The binder covers a largely nonpolar surface of the recombination protein RecR from Bacterioplanes sanyensis, formed by two helices and an adjoining loop. All structures and binding effects here are computed, and only experiments could confirm them.

The target sequence is: MSKTSALSQLRQQLQRLPGVGENAAARWAQWLLVNRQGQALAEALKLALSLEPCSQCQRLAVGDDCPACADVADAVRVAVVVNEDQADRLLASGYPGYCFICHGRLSPTSGVGPAELGLAKLQQGPWQRVDAFFGDDVEDKATVLFLRQCFKGQAEVYHVTEEDGWRN

The starting binder sequence is: QEELYEIFLEALEEKGLDRDDERFERLFAWVERDFEGFDDMGVDFSEEVIEEFIELFLEIVEEEEEEDQ

The predicted pose of the binder on its target:
Amino acid sequence: MSKTSALSQLRQQLQRLPGVGENAAARWAQWLLVNRQGQALAEALKLALSLEPCSQCQRLAVGDDCPACADVADAVRVAVVVNEDQADRLLASGYPGYCFICHGRLSPTSGVGPAELGLAKLQQGPWQRVDAFFGDDVEDKATVLFLRQCFKGQAEVYHVTEEDGWRN
Amino acid sequence: QEELYEIFLEALEEKGLDRDDERFERLFAWVERDFEGFDDMGVDFSEEVIEEFIELFLEIVEEEEEEDQ
Repeated sequence: MSKTSALSQLRQQLQRLPGVGENAAARWAQWLLVNRQGQALAEALKLALSLEPCSQCQRLAVGDDCPACADVADAVRVAVVVNEDQADRLLASGYPGYCFICHGRLSPTSGVGPAELGLAKLQQGPWQRVDAFFGDDVEDKATVLFLRQCFKGQAEVYHVTEEDGWRN
Repeated sequence: QEELYEIFLEALEEKGLDRDDERFERLFAWVERDFEGFDDMGVDFSEEVIEEFIELFLEIVEEEEEEDQ
């Protein structure tokens, strides 16, 4: 039944992490198991995995009570961003709408399409204004082009390349 | 579909790229998957917009080639 040791399975899963190779995975596995130093990490991971991403903005590990979505001044305006750090900075600067976090950009060579970004969920929202916070790289332009098609006839889509450009 | 492939080949020709290069055959496979996902969302694209997407995706391949030089 258990033909692969628990240590070997741990090393294998750690090696799947971005940027973690065979040697690093082995060192991490040993560190985690020696004197049970990994118990706090295991508990933190289990807790984070037990919470669903926000069904509205896709913020990770918040479940049903996403505080970022509770008190929004402009309920038909959404900022579309690449990651949670961007969302945090926007909300801290006083952005009046929702922040939808794609956790990526369209990238055919990396296999990241609309489904991976959660764009079907975004498309179903009540948006009248979409602020697309993407840069000028080719993947950024492709993502914005798709967003413009997605919301054609439904919402105005603005390509915002600077973090404070939403004020205009 | 056949229309998408024809648009892809035209984009290669406009950029002066070799349509027999295997990198672009692989790229078309990815383009086709992306447009299938777009269709699943019910988003309808004009031929002009499809051309624009294809041109952007071709630029991604060209940028990767330059980095490898």

Residues numbered above 100 belong to RecR; lower numbers, and all substitutions, belong to the 69-residue binder. The target's loop spans Leu106 to Gly113, one helix carries Pro114 to Gln123, and the other Val138 to Cys150. Each trial modifies the best design so far, called the reference, and is compared with it.

Val49, on the binder's third helix, touches Leu145 and Gln149, while Glu64, farther along, hydrogen-bonds to Thr109. What do V49M and E64D do together?

Predicted binding is reduced. The variant cannot be placed reliably, so its contacts are unknown. Aspartate may be too short to reach Thr109, or methionine too long for valine's space.

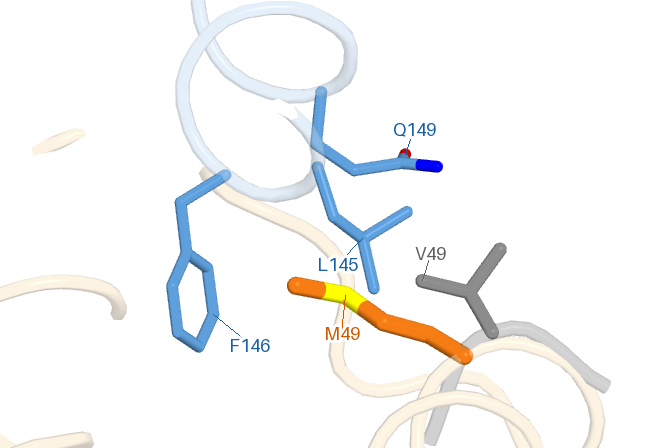
V49M beside Leu145, Phe146 and Gln149, with the old side chain gray, the new one orange and target residues blue. Throughout, dashed lines are the polar contacts of just the one model drawn; the text counts only contacts that most of the models share.

Phe38, on the second helix, lies against Pro114 and Phe146, and Phe57, on the third, meets Pro108. How does the binder fare with F38N and F57V, plus E64G at the Thr109 contact?

The modelled interaction gets much weaker, and no dependable arrangement emerges. Losing two rings and a hydrogen-bonding side chain at once may strip away too much surface.

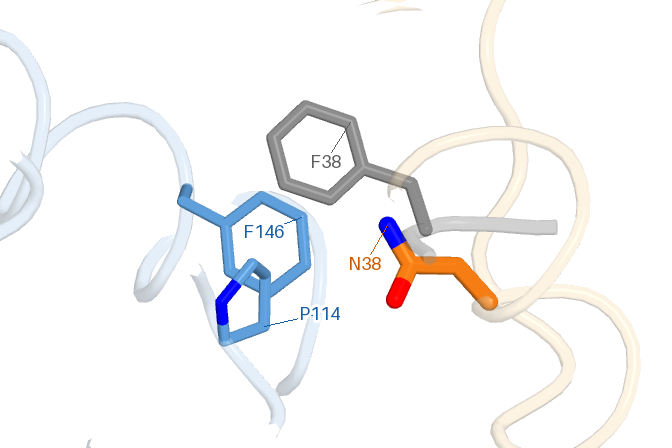
F38N with the target's Pro114 and Phe146.

Met41 reaches Leu119, Ala120, Gln123 and Phe146, while Leu56 covers Val138, Lys141 and Ala142. What follows from M41Q and L56E, with F38W beside Pro114?

The combination is strongly disfavored by the calculation. Its position on RecR is uncertain, but polar groups at two mostly nonpolar contacts could be costly, since they must shed water to bind.

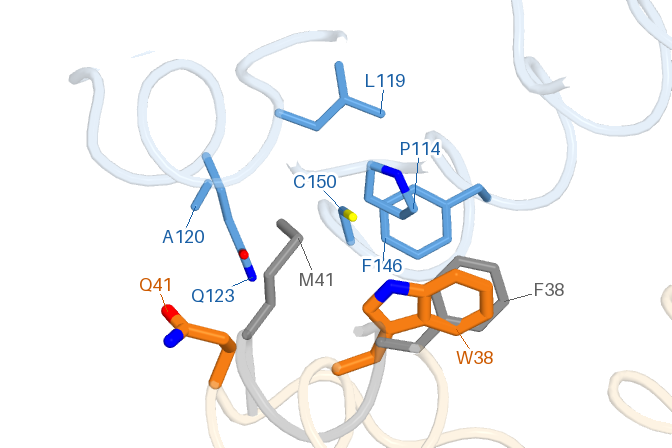
M41Q and F38W near Pro114, Leu119, Ala120, Gln123 and Phe146.

Phe53 rests on Leu145 and Phe146, and Ile60 on Pro108, Val138 and Glu139. What is the effect of F53I and I60L, with L56W over Val138?

The set is computed to be unfavorable, and yields no trustworthy complex. All three positions remain hydrophobic, which suggests that shape matters too.

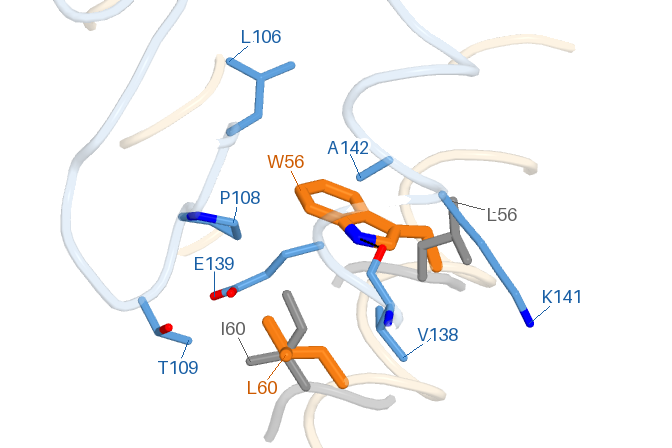
L56W and I60L near Pro108, Val138, Glu139, Lys141 and Ala142.

Glu52 leans on Leu145, and Glu64 still bonds to Thr109. What happens when both acids give way to rings, in E52W and E64H?

Predicted binding is sharply reduced. With no reliable placement, contacts cannot explain the loss or assign it to either substitution. The starting design remains the reference.

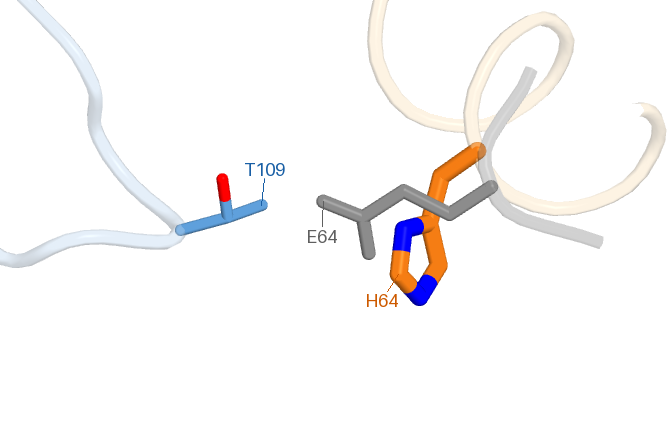
E64H next to the target's Thr109.

Trp30, on the second helix, touches only Pro108, as does Phe57, and Leu56 faces Val138, Lys141 and Ala142. How do W30Y, L56Y and F57L compare?

Predicted binding is improved, and this becomes the reference. Tyr30 lies along Ser107, Pro108, Gly111, Val112 and Gly113 and hydrogen-bonds to the Val112 backbone. Tyr56 adds Leu145 to the old contacts, Leu57 keeps Pro108, and Phe53 gains Leu106. Glycines leave the loop's backbone accessible to a flat ring, so broader coverage there plausibly helps, though no substitution is tested alone.

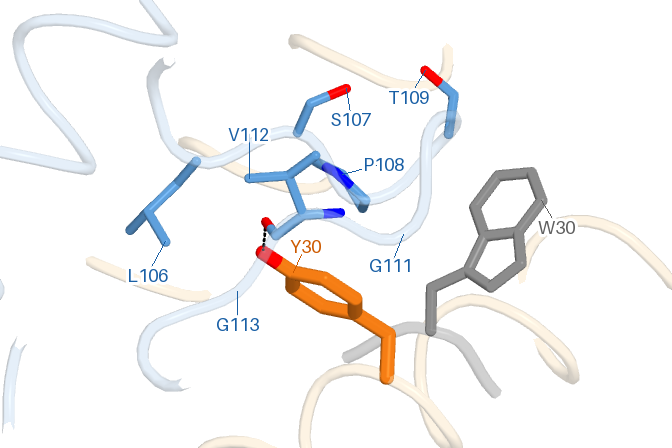
W30Y along the target loop from Leu106 to Gly113.

Tyr56 now spans Val138, Lys141, Ala142 and Leu145. Glu52 also touches Leu145, and Glu64 bonds to Thr109 while sitting near the like-charged Glu139. What comes of E52Q, Y56V and E64L?

The modelled interaction becomes far weaker, with no credible binding geometry. Valine probably covers much less of the target helix than tyrosine, and its branching also suits the binder's helix poorly.

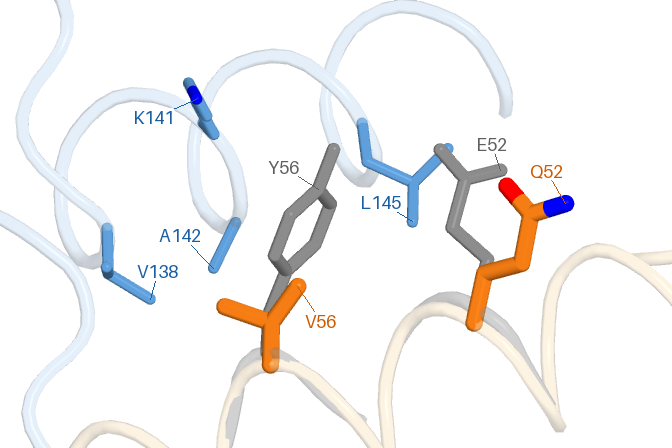
Y56V and E52Q near Val138, Lys141, Ala142 and Leu145, with the variant overlaid on the earlier design's pose.

Phe45, in the loop between the second and third helices, contacts Phe146 and Gln149. How does F45Y perform alongside Y56R, facing Lys141, and E64F, facing Thr109?

These substitutions are computed to be highly unfavorable, and the placement is again unresolved. Arginine would bring positive charge near Lys141, one possible cause among the three changes.

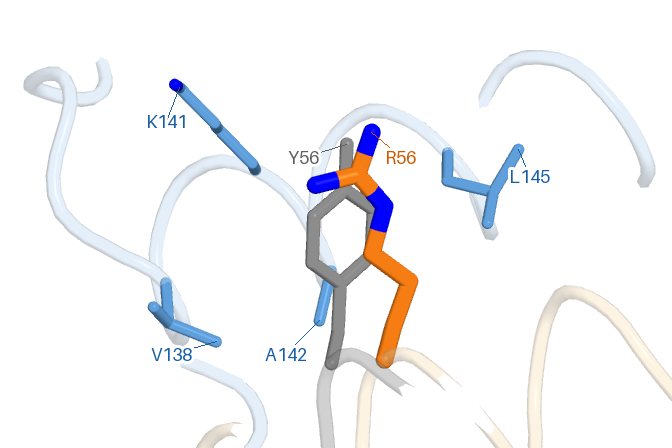
Y56R with Val138, Lys141, Ala142 and Leu145.

Ile60 sits among Pro108, Val138 and Glu139, one turn from Glu64 and its hydrogen bond to Thr109. What results from pairing I60A with E64H?

The pair is favored by the calculation and is carried forward. Ala60 keeps Pro108 and Glu139 but releases Val138, and His64 touches Thr109 without the hydrogen bond. Relief of repulsion from Glu139, or an easier fit around alanine, may outweigh those losses. E64H also appeared with E52W in a much poorer variant, so histidine is no guarantee.

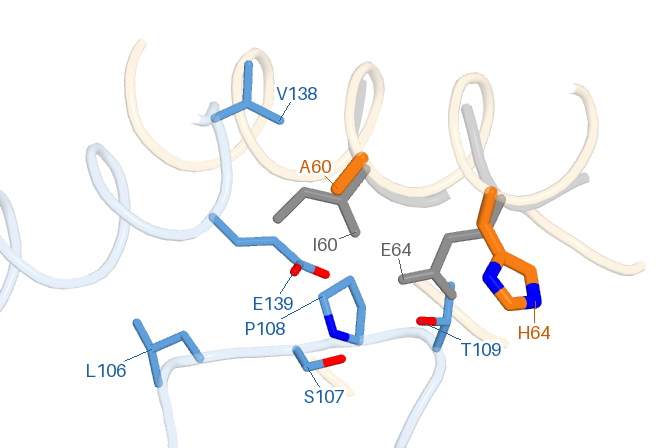
I60A and E64H near Pro108, Thr109, Val138 and Glu139.

Phe53 now contacts Leu106, Ala142, Leu145 and Phe146, while Leu57 meets Pro108 and Glu59 meets Val138. Where do F53L, L57R and E59W lead?

Predicted binding is greatly reduced, leaving no dependable model of the complex. Leucine may underfill the central hydrophobic site, and arginine's charge seems ill suited to a proline surface.

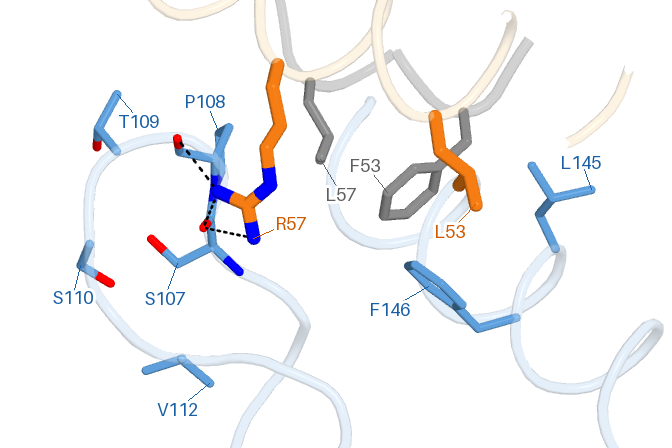
F53L and L57R near Pro108, Leu145 and Phe146.

Asp34 touches Pro114, and Val61 touches Pro108. Met41 lies across Leu119, Ala120 and Gln123, with a backbone hydrogen bond to the last. What do D34I, M41H and V61F bring?

The modelled interaction gets weaker. Ile34 adds Phe146, but His41 retains only Ala120, and Phe61 leaves Pro108 to graze Thr109. The stiff rings probably cannot settle where methionine and valine did.

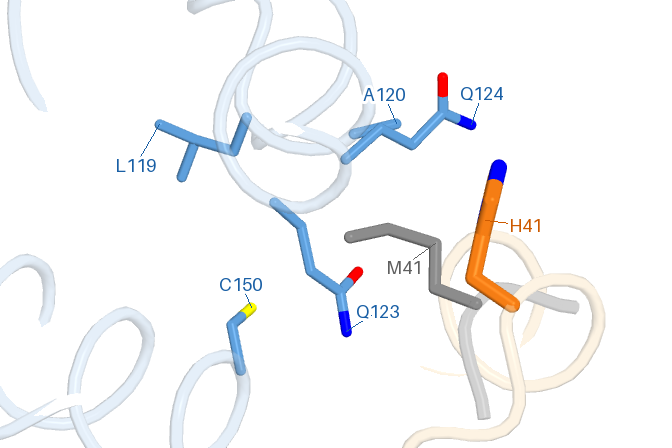
M41H near Leu119, Ala120, Gln123 and Cys150.

Asp20, in a binder loop, has no lasting contact with RecR, whereas Val49 touches Leu145 and Gln149. What is the result of D20E with V49E?

The pair is disfavored by the calculation. Glu20 stays off the target, and Glu49 keeps Gln149, loses Leu145 and forms a salt bridge with Lys152. An exposed ion pair may add little, but the contacts do not settle why the design suffers.

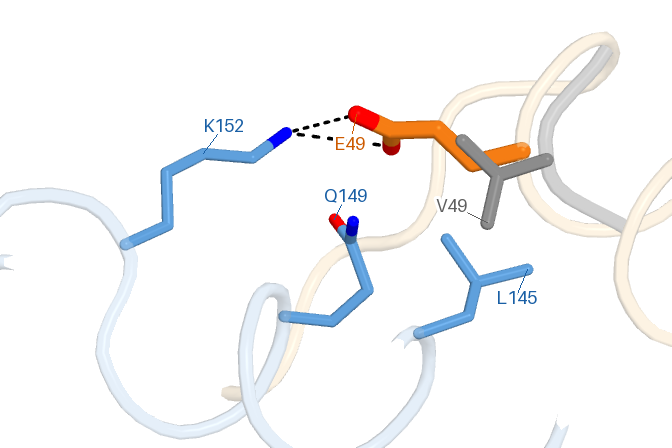
V49E with Leu145, Gln149 and Lys152.

Asp34 and Phe38 share Pro114, and Phe38 and Phe45 share Phe146. How does this cluster respond to D34E, F38Y and F45V?

Predicted binding is reduced. Glu34 keeps Pro114, but Tyr38 loses it, and Val45 holds only Gln149. Thinner nonpolar coverage, particularly of Phe146, is a likely reason.

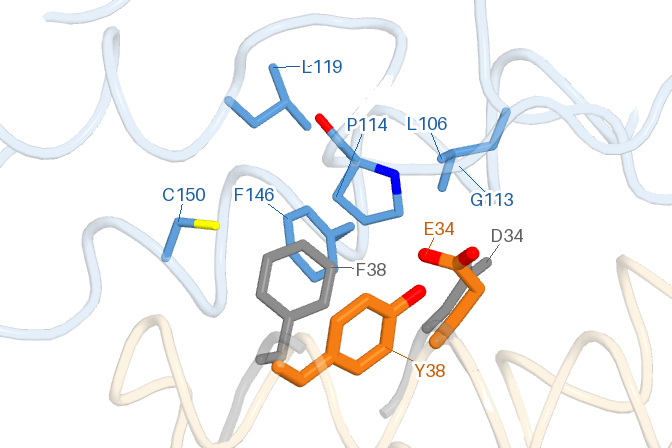
F38Y and D34E near Pro114, Leu119 and Phe146.

Gly37, on the second helix, makes no consistent target contact, and Glu63 just brushes Val138. What if G37T and E63Q accompany V49E at the Leu145 and Gln149 contact?

The modelled interaction gets stronger, and all three enter the reference. Thr37 reaches Pro114, Glu49 hydrogen-bonds to Gln149, and Gln63 still only brushes Val138. Because V49E fared worse with D20E, the gain may come from threonine's added surface or from removing an acid near the target's Glu139.

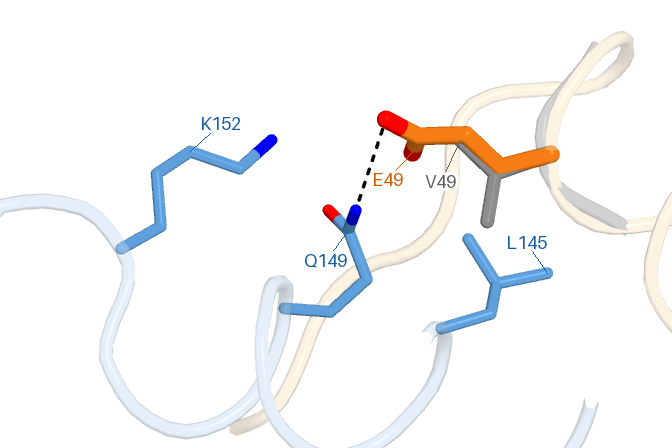
V49E shown with Leu145, Gln149 and Lys152.

Tyr30 covers the target loop and hydrogen-bonds to the backbone of Ser107 and Val112. Arg33 bonds to the Gly111 backbone and pairs with Glu116, and Phe38 meets Pro114 and Phe146. What do Y30F, R33G and F38G do?

Predicted binding is essentially unchanged, and the reference stays. Phe30 keeps the loop coverage without the hydrogen bonds, Gly33 loses contact, and Gly38 scarcely reaches Phe146. Elsewhere, Thr37 gains Ala115, Met41 gains Cys150 and Phe53 gains Phe146, while Met41 and Val43 lose Phe146 and Ala60 loses Pro108. Repacking may compensate, and the ring at position 30 seems to matter more than its hydroxyl.

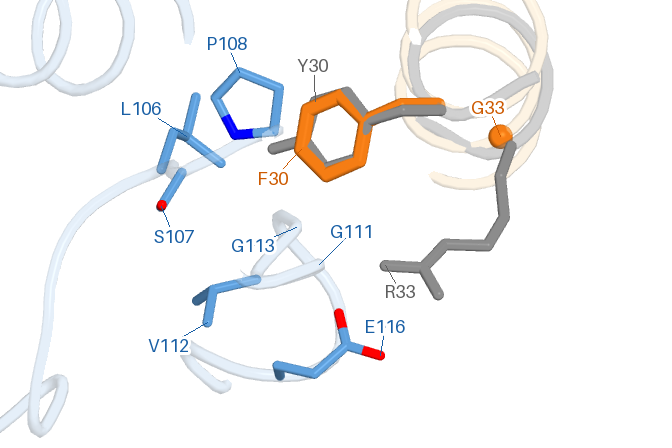
Y30F and R33G with Ser107, Pro108, Gly111, Val112, Gly113 and Glu116.

With Tyr30 on the target loop, Phe45 against Phe146 and Gln149, and Gln63 at the fringe of Val138, how do Y30M, F45T and Q63Y fare?

The set is computed to be strongly unfavorable. Met30 touches only Gly111, Thr45 only Gln149, and Tyr63 nothing consistently. Met41 and Val43 also lose Phe146, and Phe38 loses Pro114. New contacts from Phe53 to Phe146 and a hydrogen bond from His64 to Glu139 apparently cannot offset the removal of rings from both the loop and the Phe146 patch.

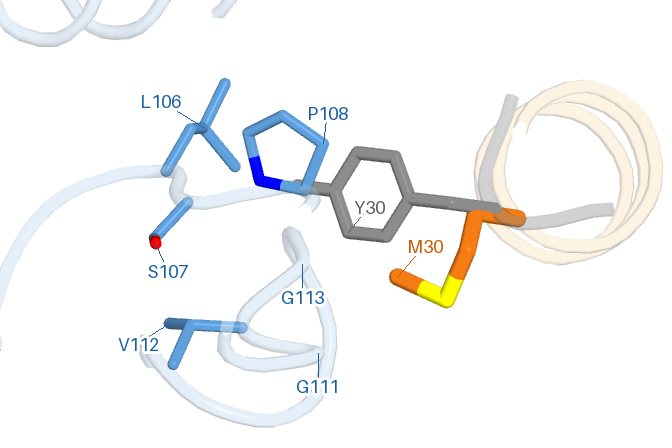
Y30M beside Ser107, Pro108, Gly111, Val112 and Gly113.

The best design overall carries W30Y, G37T, V49E, L56Y, F57L, I60A, E63Q and E64H. Its predicted binding is greatly improved over the start, and its interface is modelled with confidence.

Its sequence is: QEELYEIFLEALEEKGLDRDDERFERLFAYVERDFETFDDMGVDFSEEEIEEFIEYLLEAVEQHEEEDQ

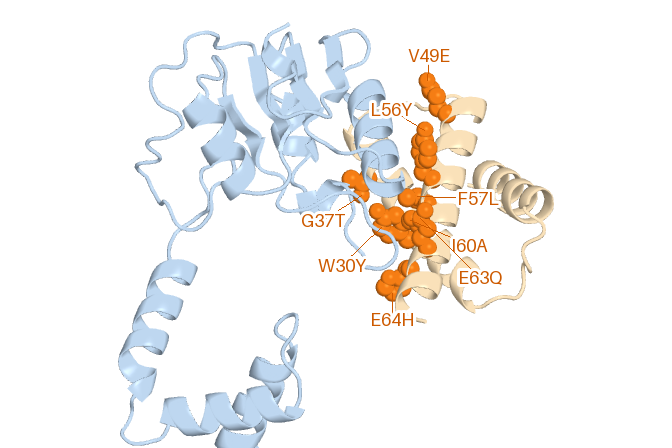
The final complex, with RecR pale blue, the binder pale orange and side chains that differ from the start as orange spheres.

The predictions favor a flat aromatic ring, tyrosine or phenylalanine, at binder position 30 against the target's Ser107 to Gly113 loop, and tyrosine at 56 across Val138, Lys141, Ala142 and Leu145. The hydrophobic center is best served by Phe53 on Leu106 and Leu145, Phe45 on Phe146, and flexible Met41 on Leu119 and Ala120. Modest nonpolar side chains at 57, 60 and 61 suit Pro108, and threonine at 37 suits Pro114.

At the rim, the favored design drops the acids at 63 and 64, while individual hydrogen bonds, salt bridges and even Phe38 appear expendable in some combinations. The calculations argue against shrinking the rings at 45, 53 and 56, putting polar side chains at 41, or placing charges at 56 and 57. Since substitutions always came in groups, these preferences are inferences.